Client: My target is a putative Fe-Mo cluster-binding NifX family protein from Acetobacteroides. The site offers a strand edge, with backbone groups to hydrogen-bond and greasy side chains to cover, flanked by lysines and arginine. How does a minibinder satisfy that mixture?

The target sequence is: MVLGMATSQNSVSAPIDMHFGRCSWFCVYDTGTGEVGFVKNTFTSSNDSAGVQVVEMLEKLGVTVVVAGRFGNRVVDMLKGKGIQLIVVSKEKSVEDIINRTKQSKEL

The starting binder is: MLEVLRYKVSPYKRDGKDNVSVELLLKFKGSKDEFKFIRFIRLADFIGYNEKELVEYAKEYLENLLQ

Structure prediction before any mutation:
């Protein structure tokens, strides 16, 4: 699976952002390969459509699960329509905390 | 390793097909850290499942991901 984690910086030590559509960066983490990458959110100046544009970008990157502190209702509806799962963190966590809780490889 | 504190199962349509949204409020055993997981399940793959079985399936999906 591929995680799209909202964050404020292009670092795994950065906290998960409380605002999915307005965060400065996304960490894209492939749990199958272990590959970690960062994508800058170019839609932060968009008004009501920022979250929709972000979801479309992450879908094209192959993201299947998104992680943030809060999601807007319109964003949730779009994720639902695309079959993209959500993890909502209620306590401050870093991108690294999430990565460390995932399995590194499939059992073969 | 995950404990379900609350859940909500809500029906919806995706491309004219029946689906459910399974929303779980979860914590790790031995921790007070609560978090939410929302999974979207296509009902055609789960014919005859009741609500509790869908909740358990959604939880197990996440448990297979996490350490």
């Amino acid at each position: 699976m591929v995680l799209g984690m909202a964050t404020s910086q292009n670092s795994v030590s950065a906290p998960i952002d409380m605002h999915f559509g307005r965060c400065s960066w996304f960490c894209v983490y492939d749990t199958g390969t272990g590959e970690v990458g960062f994508v800058k959110n170019t839609f932060t100046s968009s008004n009501d459509s920022a979250g929709v544009q972000v979801v479309e970008m992450l879908e094209k990157l192959g993201v299947t699960v998104v992680v943030a502190g809060r999601f807007g209702n319109r964003v949730v509806d779009m994720l639902k329509g695309k079959g993209i799962q959500l993890i909502v963190v209620s306590k401050e966590k870093s991108v690294e905390d999430i990565i460390n809780r995932t399995k590194q490889s499939k059992e073969l | 390793m995950l404990e379900v504190l609350r859940y909500k199962v809500s029906p919806y349509k995706r491309d004219g097909k029946d689906n459910v949204s399974v929303e779980l409020l979860l914590k790790f055993k031995g921790s007070k850290d609560e978090f939410k997981f929302i999974r979207f399940i296509r009902l055609a793959d789960f014919i005859g499942y009741n609500e509790k079985e869908l909740v358990e399936y959604a939880k197990e999906y996440l448990e297979n991901l996490l350490q």

Consultant: It starts by pairing its third strand with the target's edge at Leu86 and Val88, with its helix and tail alongside. All structures and binding effects here are computed estimates, untested by experiment. Each round is compared with the working design, the best so far.

Client: What does I38V do, in that third strand?

Consultant: Computed binding goes down sharply. Binder Ile38 pairs backbones with target Leu86 and rests against it, whereas the valine variant has no reliable placement. Valine suits strands too, so the missing carbon may matter for packing.

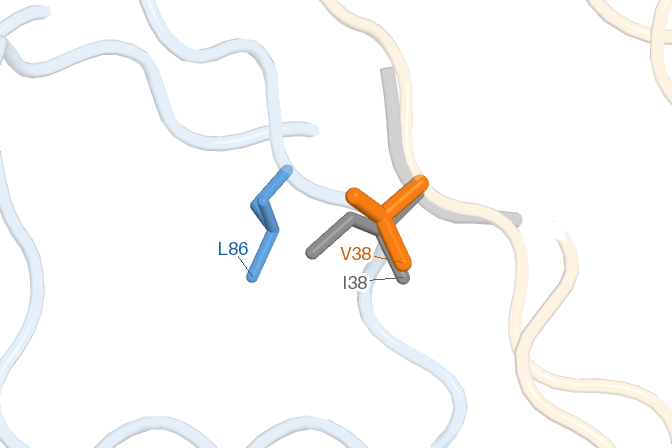
I38V beside target Leu86, with the old side chain gray, the new one orange and target residues blue. Each close-up shows one of several predicted models, with close polar atoms joined by dashes; the text goes by what most predictions agree on, which may be fewer bonds.

Client: And F37P/L65M, in the strand and helix?

Consultant: That is predicted to be strongly deleterious, leaving the docking uncertain. Binder Phe37 lies against target Gln85 and Ile87, while Leu65 meets target Met1 and hydrogen-bonds to the Lys103 backbone. Proline plausibly disrupts the strand, but neither swap is isolated.

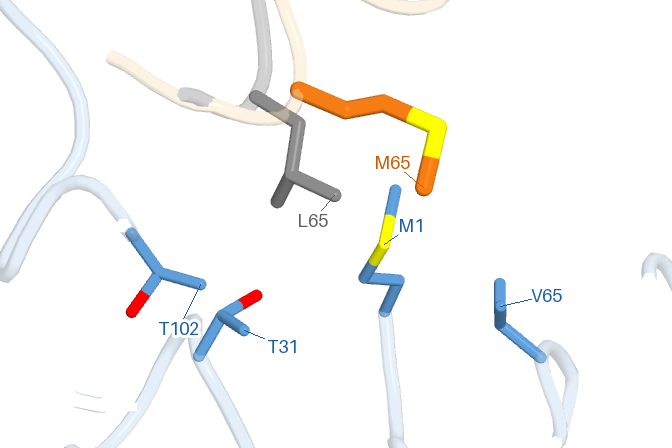
L65M, overlaid on the earlier pose, with target Met1, Thr31, Val65 and Thr102.

Client: What about L66W in the tail?

Consultant: It is predicted to be neutral. Leucine touches target Arg101, and tryptophan also reaches Ile87 and Ile98. Binder Arg14 meanwhile loses its hydrogen bond to target Lys82, perhaps offsetting that gain. Leu66 stays.

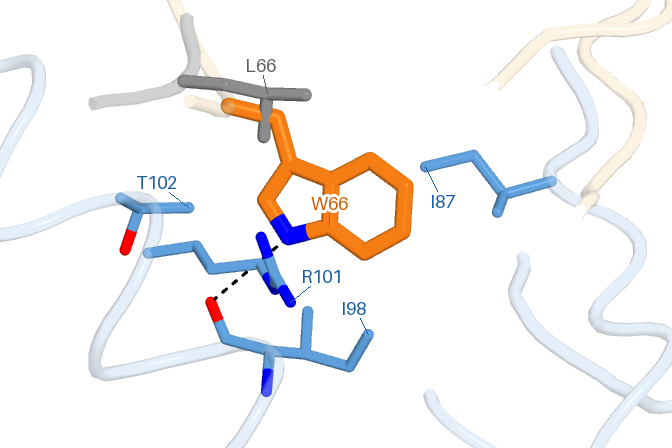
L66W with target Ile87, Ile98, Arg101 and Thr102.

Client: L65K, at the helix end?

Consultant: Expect a much weaker binder, with no dependable pose. Lysine puts a charge where leucine meets target Met1, and that greasy contact probably tolerates it poorly.

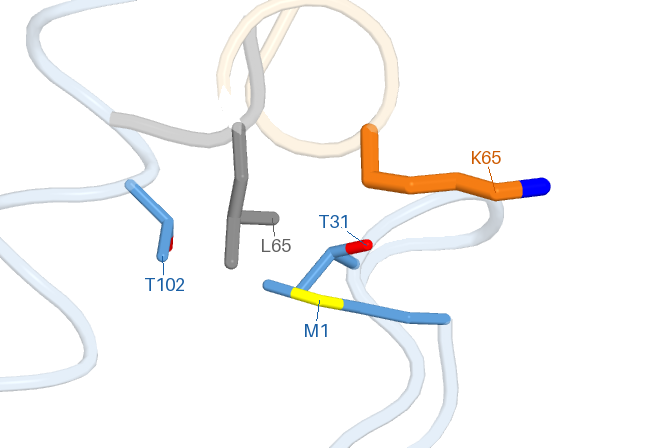
L65K with target Met1, Thr31 and Thr102.

Client: How does F40Q/Y61K fare?

Consultant: It is far inferior by the score, and its placement is unresolved. Binder Phe40 covers target Leu79, Lys80, Gly83, Ile84 and Leu86. Binder Tyr61 touches target Met1 and hydrogen-bonds to Gln85. Losing either ring could be costly.

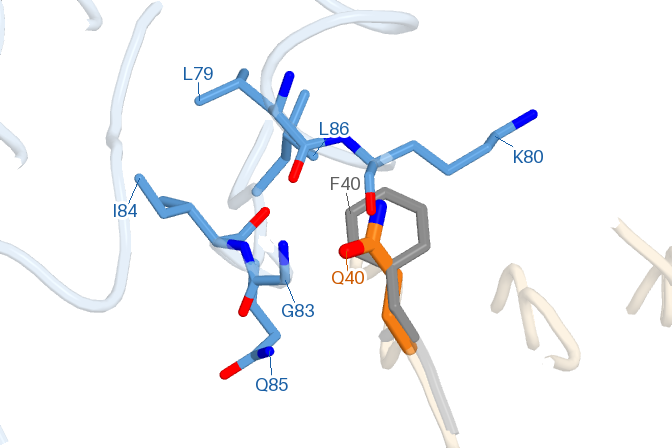
F40Q, overlaid on the earlier pose, with target Leu79, Lys80, Ile84 and Leu86.

Client: Next is S21D/F37L, in the second and third strands.

Consultant: The pair is predicted to impair binding severely, with no clear docked arrangement. Binder Ser21 only grazes target Lys80, while leucine removes the ring lying on target Gln85 and Ile87. Their effects can't be separated.

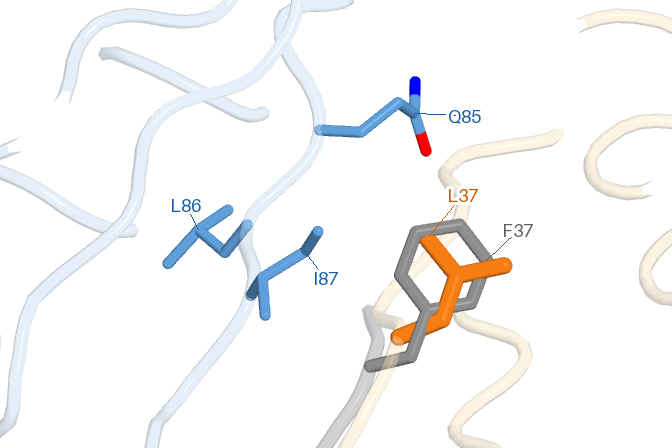
F37L with target Gln85, Leu86 and Ile87.

Client: Suppose we take F40Q/Q67I?

Consultant: Computed binding falls steeply, and no trustworthy pose emerges. The Phe40 ring again gives way to a polar amide. Binder Gln67 hydrogen-bonds to target Arg101 through its backbone, which isoleucine could also do, so I suspect position 40, without proof.

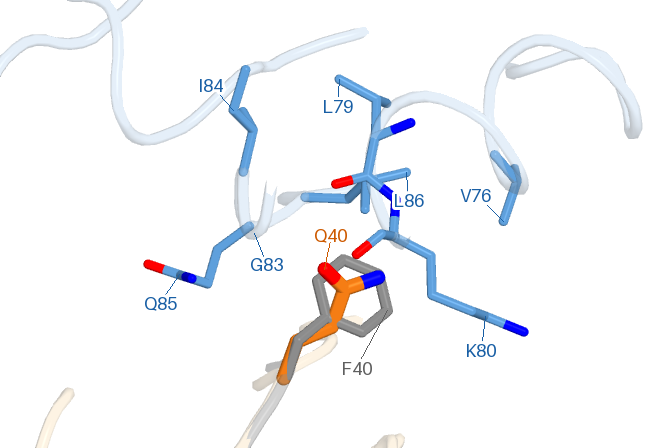
F40Q, overlaid on the earlier pose, with target Val76, Leu79, Lys80 and Leu86.

Client: What of E34D/K36V, where the loop enters the third strand?

Consultant: It is predicted to be highly deleterious, with uncertain docking. The backbones of binder Glu34 and Lys36 hydrogen-bond to target Ser90 and Val88 respectively, and Lys36 also leans on Val88. Shorter side chains might disturb this stretch.

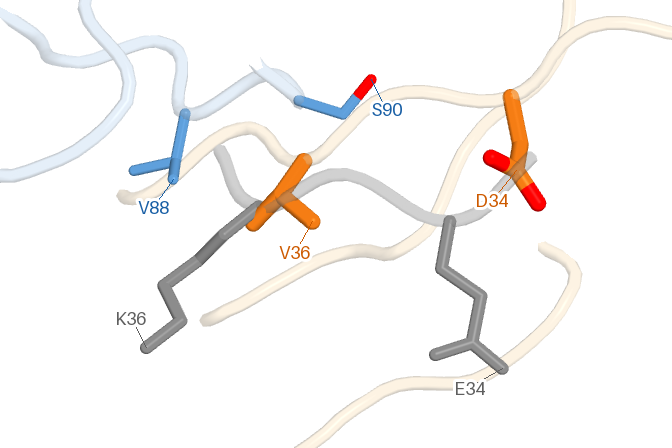
E34D/K36V with target Val88 and Ser90.

Client: And I38T/Q67Y?

Consultant: The variant is far inferior by the score and can't be placed reliably. Threonine is shorter and more polar than the isoleucine against target Leu86, echoing the valine result. Tyrosine replaces the glutamine beside target Arg101 and Lys103, and may contribute.

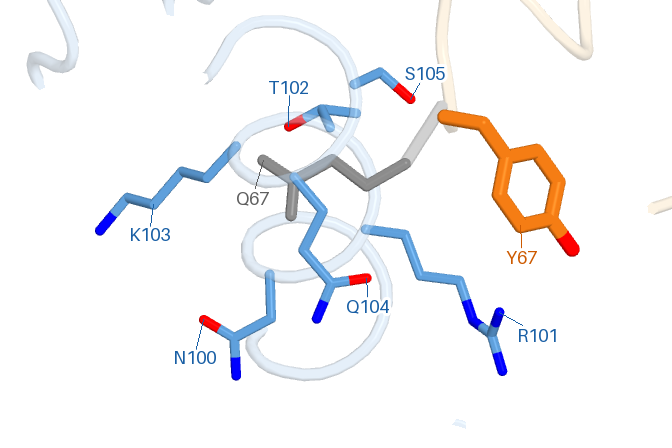
Q67Y with target Arg101, Thr102, Lys103 and Gln104.

Client: What happens with Y61W in the helix?

Consultant: It is predicted to improve binding, and joins the working design. Tryptophan gives up tyrosine's hydrogen bond to target Gln85 but packs against Met1, Val65 and Gln85, probably covering more nonpolar surface. Binder Arg39 and the Phe40 backbone now hydrogen-bond to Gln85 instead.

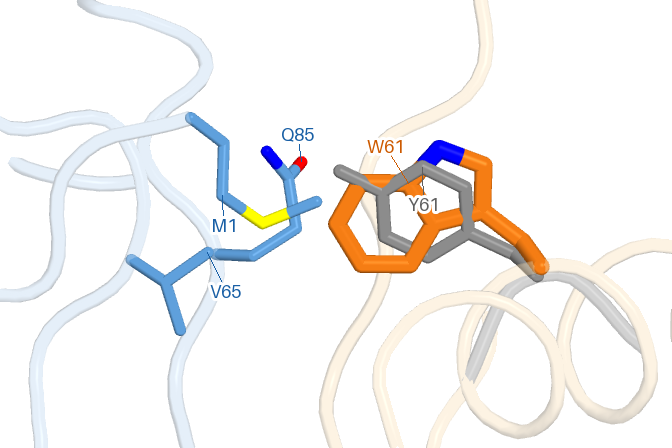
Y61W with target Met1, Val65 and Gln85.

Client: K36E/F37L, side by side in the third strand?

Consultant: Computed binding drops a long way. Glutamate keeps lysine's backbone pairing and contact with target Val88. Leucine, however, merely brushes target Leu86 and Ile87, where phenylalanine lay against Gln85 and Ile87, and binder Arg39 loses its bond to Gln85. Strand pairing alone seems insufficient.

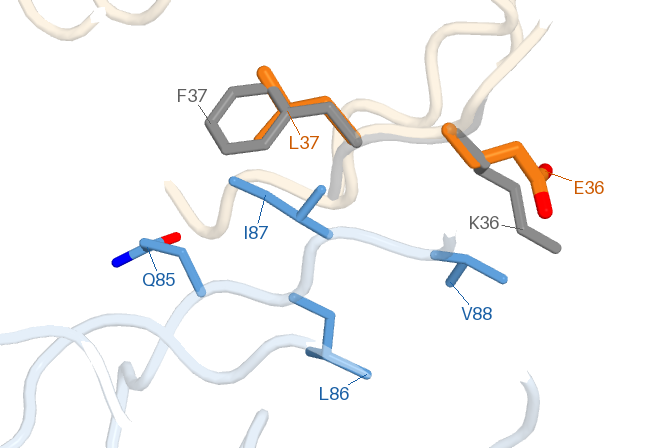
K36E/F37L with target Gln85, Leu86, Ile87 and Val88.

Client: How about F35M/F40H?

Consultant: This is expected to be a far weaker binder, without a settled pose. Binder Phe35 only skims target Ile87 through Ser90. Histidine offers a smaller, more polar ring to the target's Leu79 and Leu86 patch, a plausible cause, though methionine could matter too.

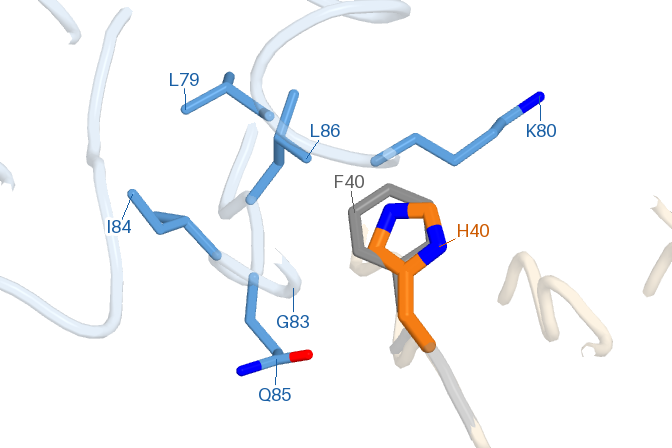
F40H, overlaid on the earlier pose, with target Leu79, Lys80, Ile84 and Leu86.

Client: And L66F/Q67A in the tail?

Consultant: The score is essentially unchanged, so neither swap is kept. Phenylalanine settles against target Arg101 and Thr102, which leucine now only grazes. Alanine loses glutamine's hydrogen bonds to both. The effects may cancel, or the tail may contribute little.

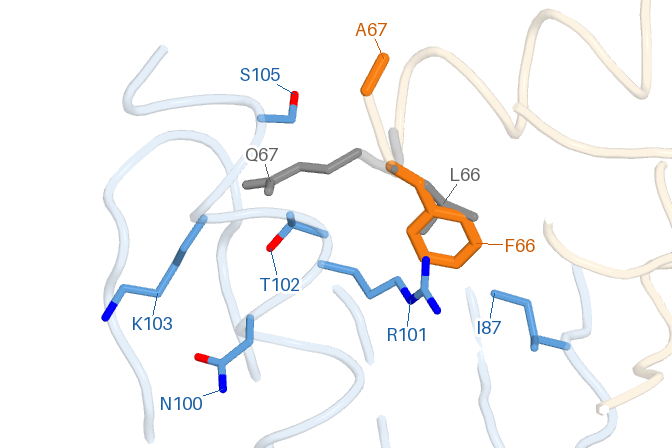
L66F/Q67A with target Ile87, Arg101, Thr102 and Lys103.

Client: What does K36F/N64W give?

Consultant: It is predicted to impair binding heavily, leaving the pose in doubt. Bulky rings replace the lysine on target Val88 and a helix asparagine that hardly reaches target Lys103. Crowding at either spot is possible.

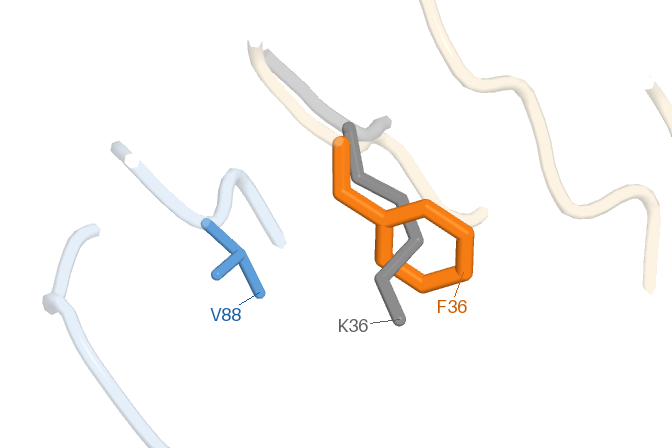
K36F with target Val88.

Client: What about K36E alone?

Consultant: It is much inferior by the score, this time with no reliable pose. So this swap is costly even with Phe37 intact. Lysine's backbone bond and packing with target Val88 don't explain why, since glutamate kept both when combined with F37L.

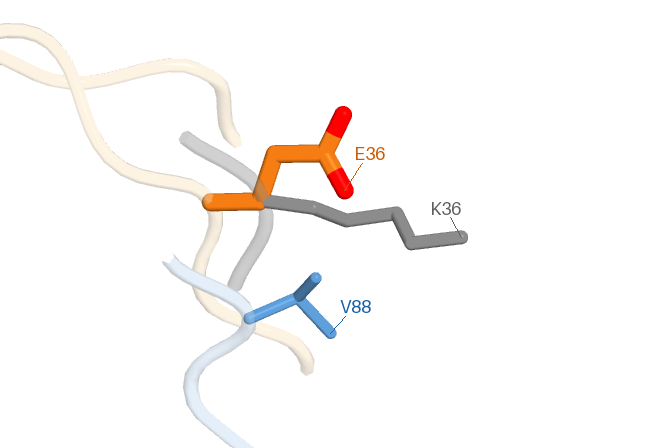
K36E with target Val88.

Client: R14N/E34K, in the first strand and the loop?

Consultant: The pair is predicted to be beneficial, and both enter the working design. Arginine hydrogen-bonds to the backbones of target Gly81 and Lys82, while asparagine holds only Gly81. Lys34 retains glutamate's backbone bond to target Ser90. These contacts don't explain the gain, and neither swap can claim it alone.

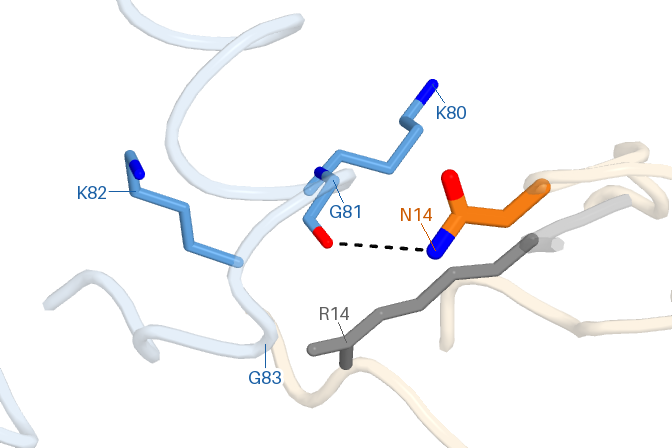
R14N with target Lys80, Gly81, Lys82 and Gly83.

Client: And F37H/L62P?

Consultant: Computed binding goes down drastically, and the docking is unclear. Histidine puts a polar ring by target Gln85 and Ile87. Proline replaces a leucine with little contact to Ile87, and could break the binder's helix. Either might be responsible.

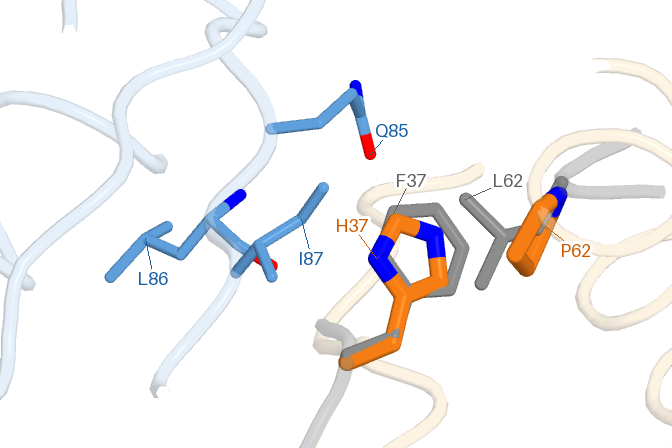
F37H/L62P with target Gln85, Leu86 and Ile87.

Client: What about R39S/L62I, in the strand and helix?

Consultant: That is expected to be a stronger binder, and both swaps are kept. Serine retains arginine's hydrogen bond to target Gln85 while shedding its packing there. Isoleucine sits against target Ile87, which leucine scarcely reached, as binder Phe37 lets go of it. Closer packing from the helix may help, but the credit can't be divided.

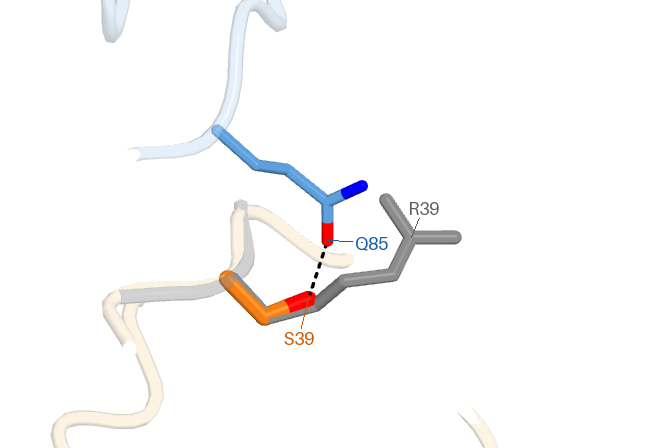
R39S with target Gln85.

Client: Which design comes out best overall?

Consultant: The one carrying R14N/E34K/R39S/Y61W/L62I. It is far superior to the start by the score, and its interface is modelled with confidence.

Its sequence is: MLEVLRYKVSPYKNDGKDNVSVELLLKFKGSKDKFKFISFIRLADFIGYNEKELVEYAKEWIENLLQ

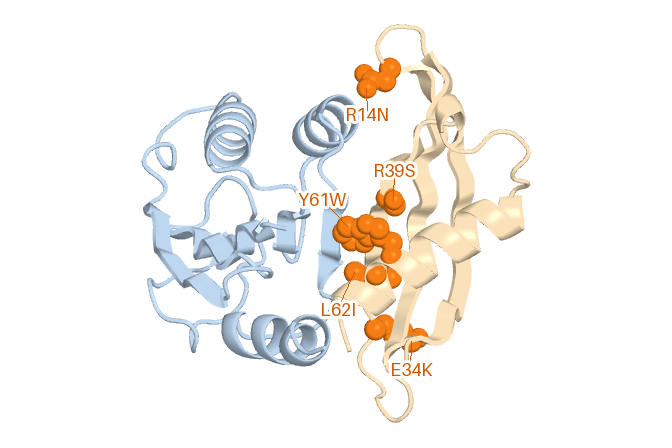
The final complex, with the target pale blue, the binder pale orange and side chains that differ from the start as orange spheres.

Client: So what does this target want from a binder?

Consultant: The predictions favor a strand paired with target Leu86 and Val88, carrying lysine at binder position 36 and isoleucine at 38. They also favor phenylalanine at 37, against target Gln85, and at 40, over the Leu79 and Leu86 patch, although those two positions only ever change alongside others. Serine at 39 suffices to hydrogen-bond to Gln85.

From the helix, they favor nonpolar cover: Trp61 on target Met1 and Val65, Ile62 on Ile87, and Leu65 on Met1, Leu3 and Thr102. At the rim, binder Asn14 hydrogen-bonds to target Gly81, and Asp33 forms salt bridges with target Lys91 and Lys93. Larger rings at 66 bring no predicted net gain.

The models argue against shortening Ile38, putting glutamate at 36 or putting lysine at 65. Less directly, they discourage polar replacements for Phe37 and Phe40, leucine at 37, and proline in the pairing strand or the helix.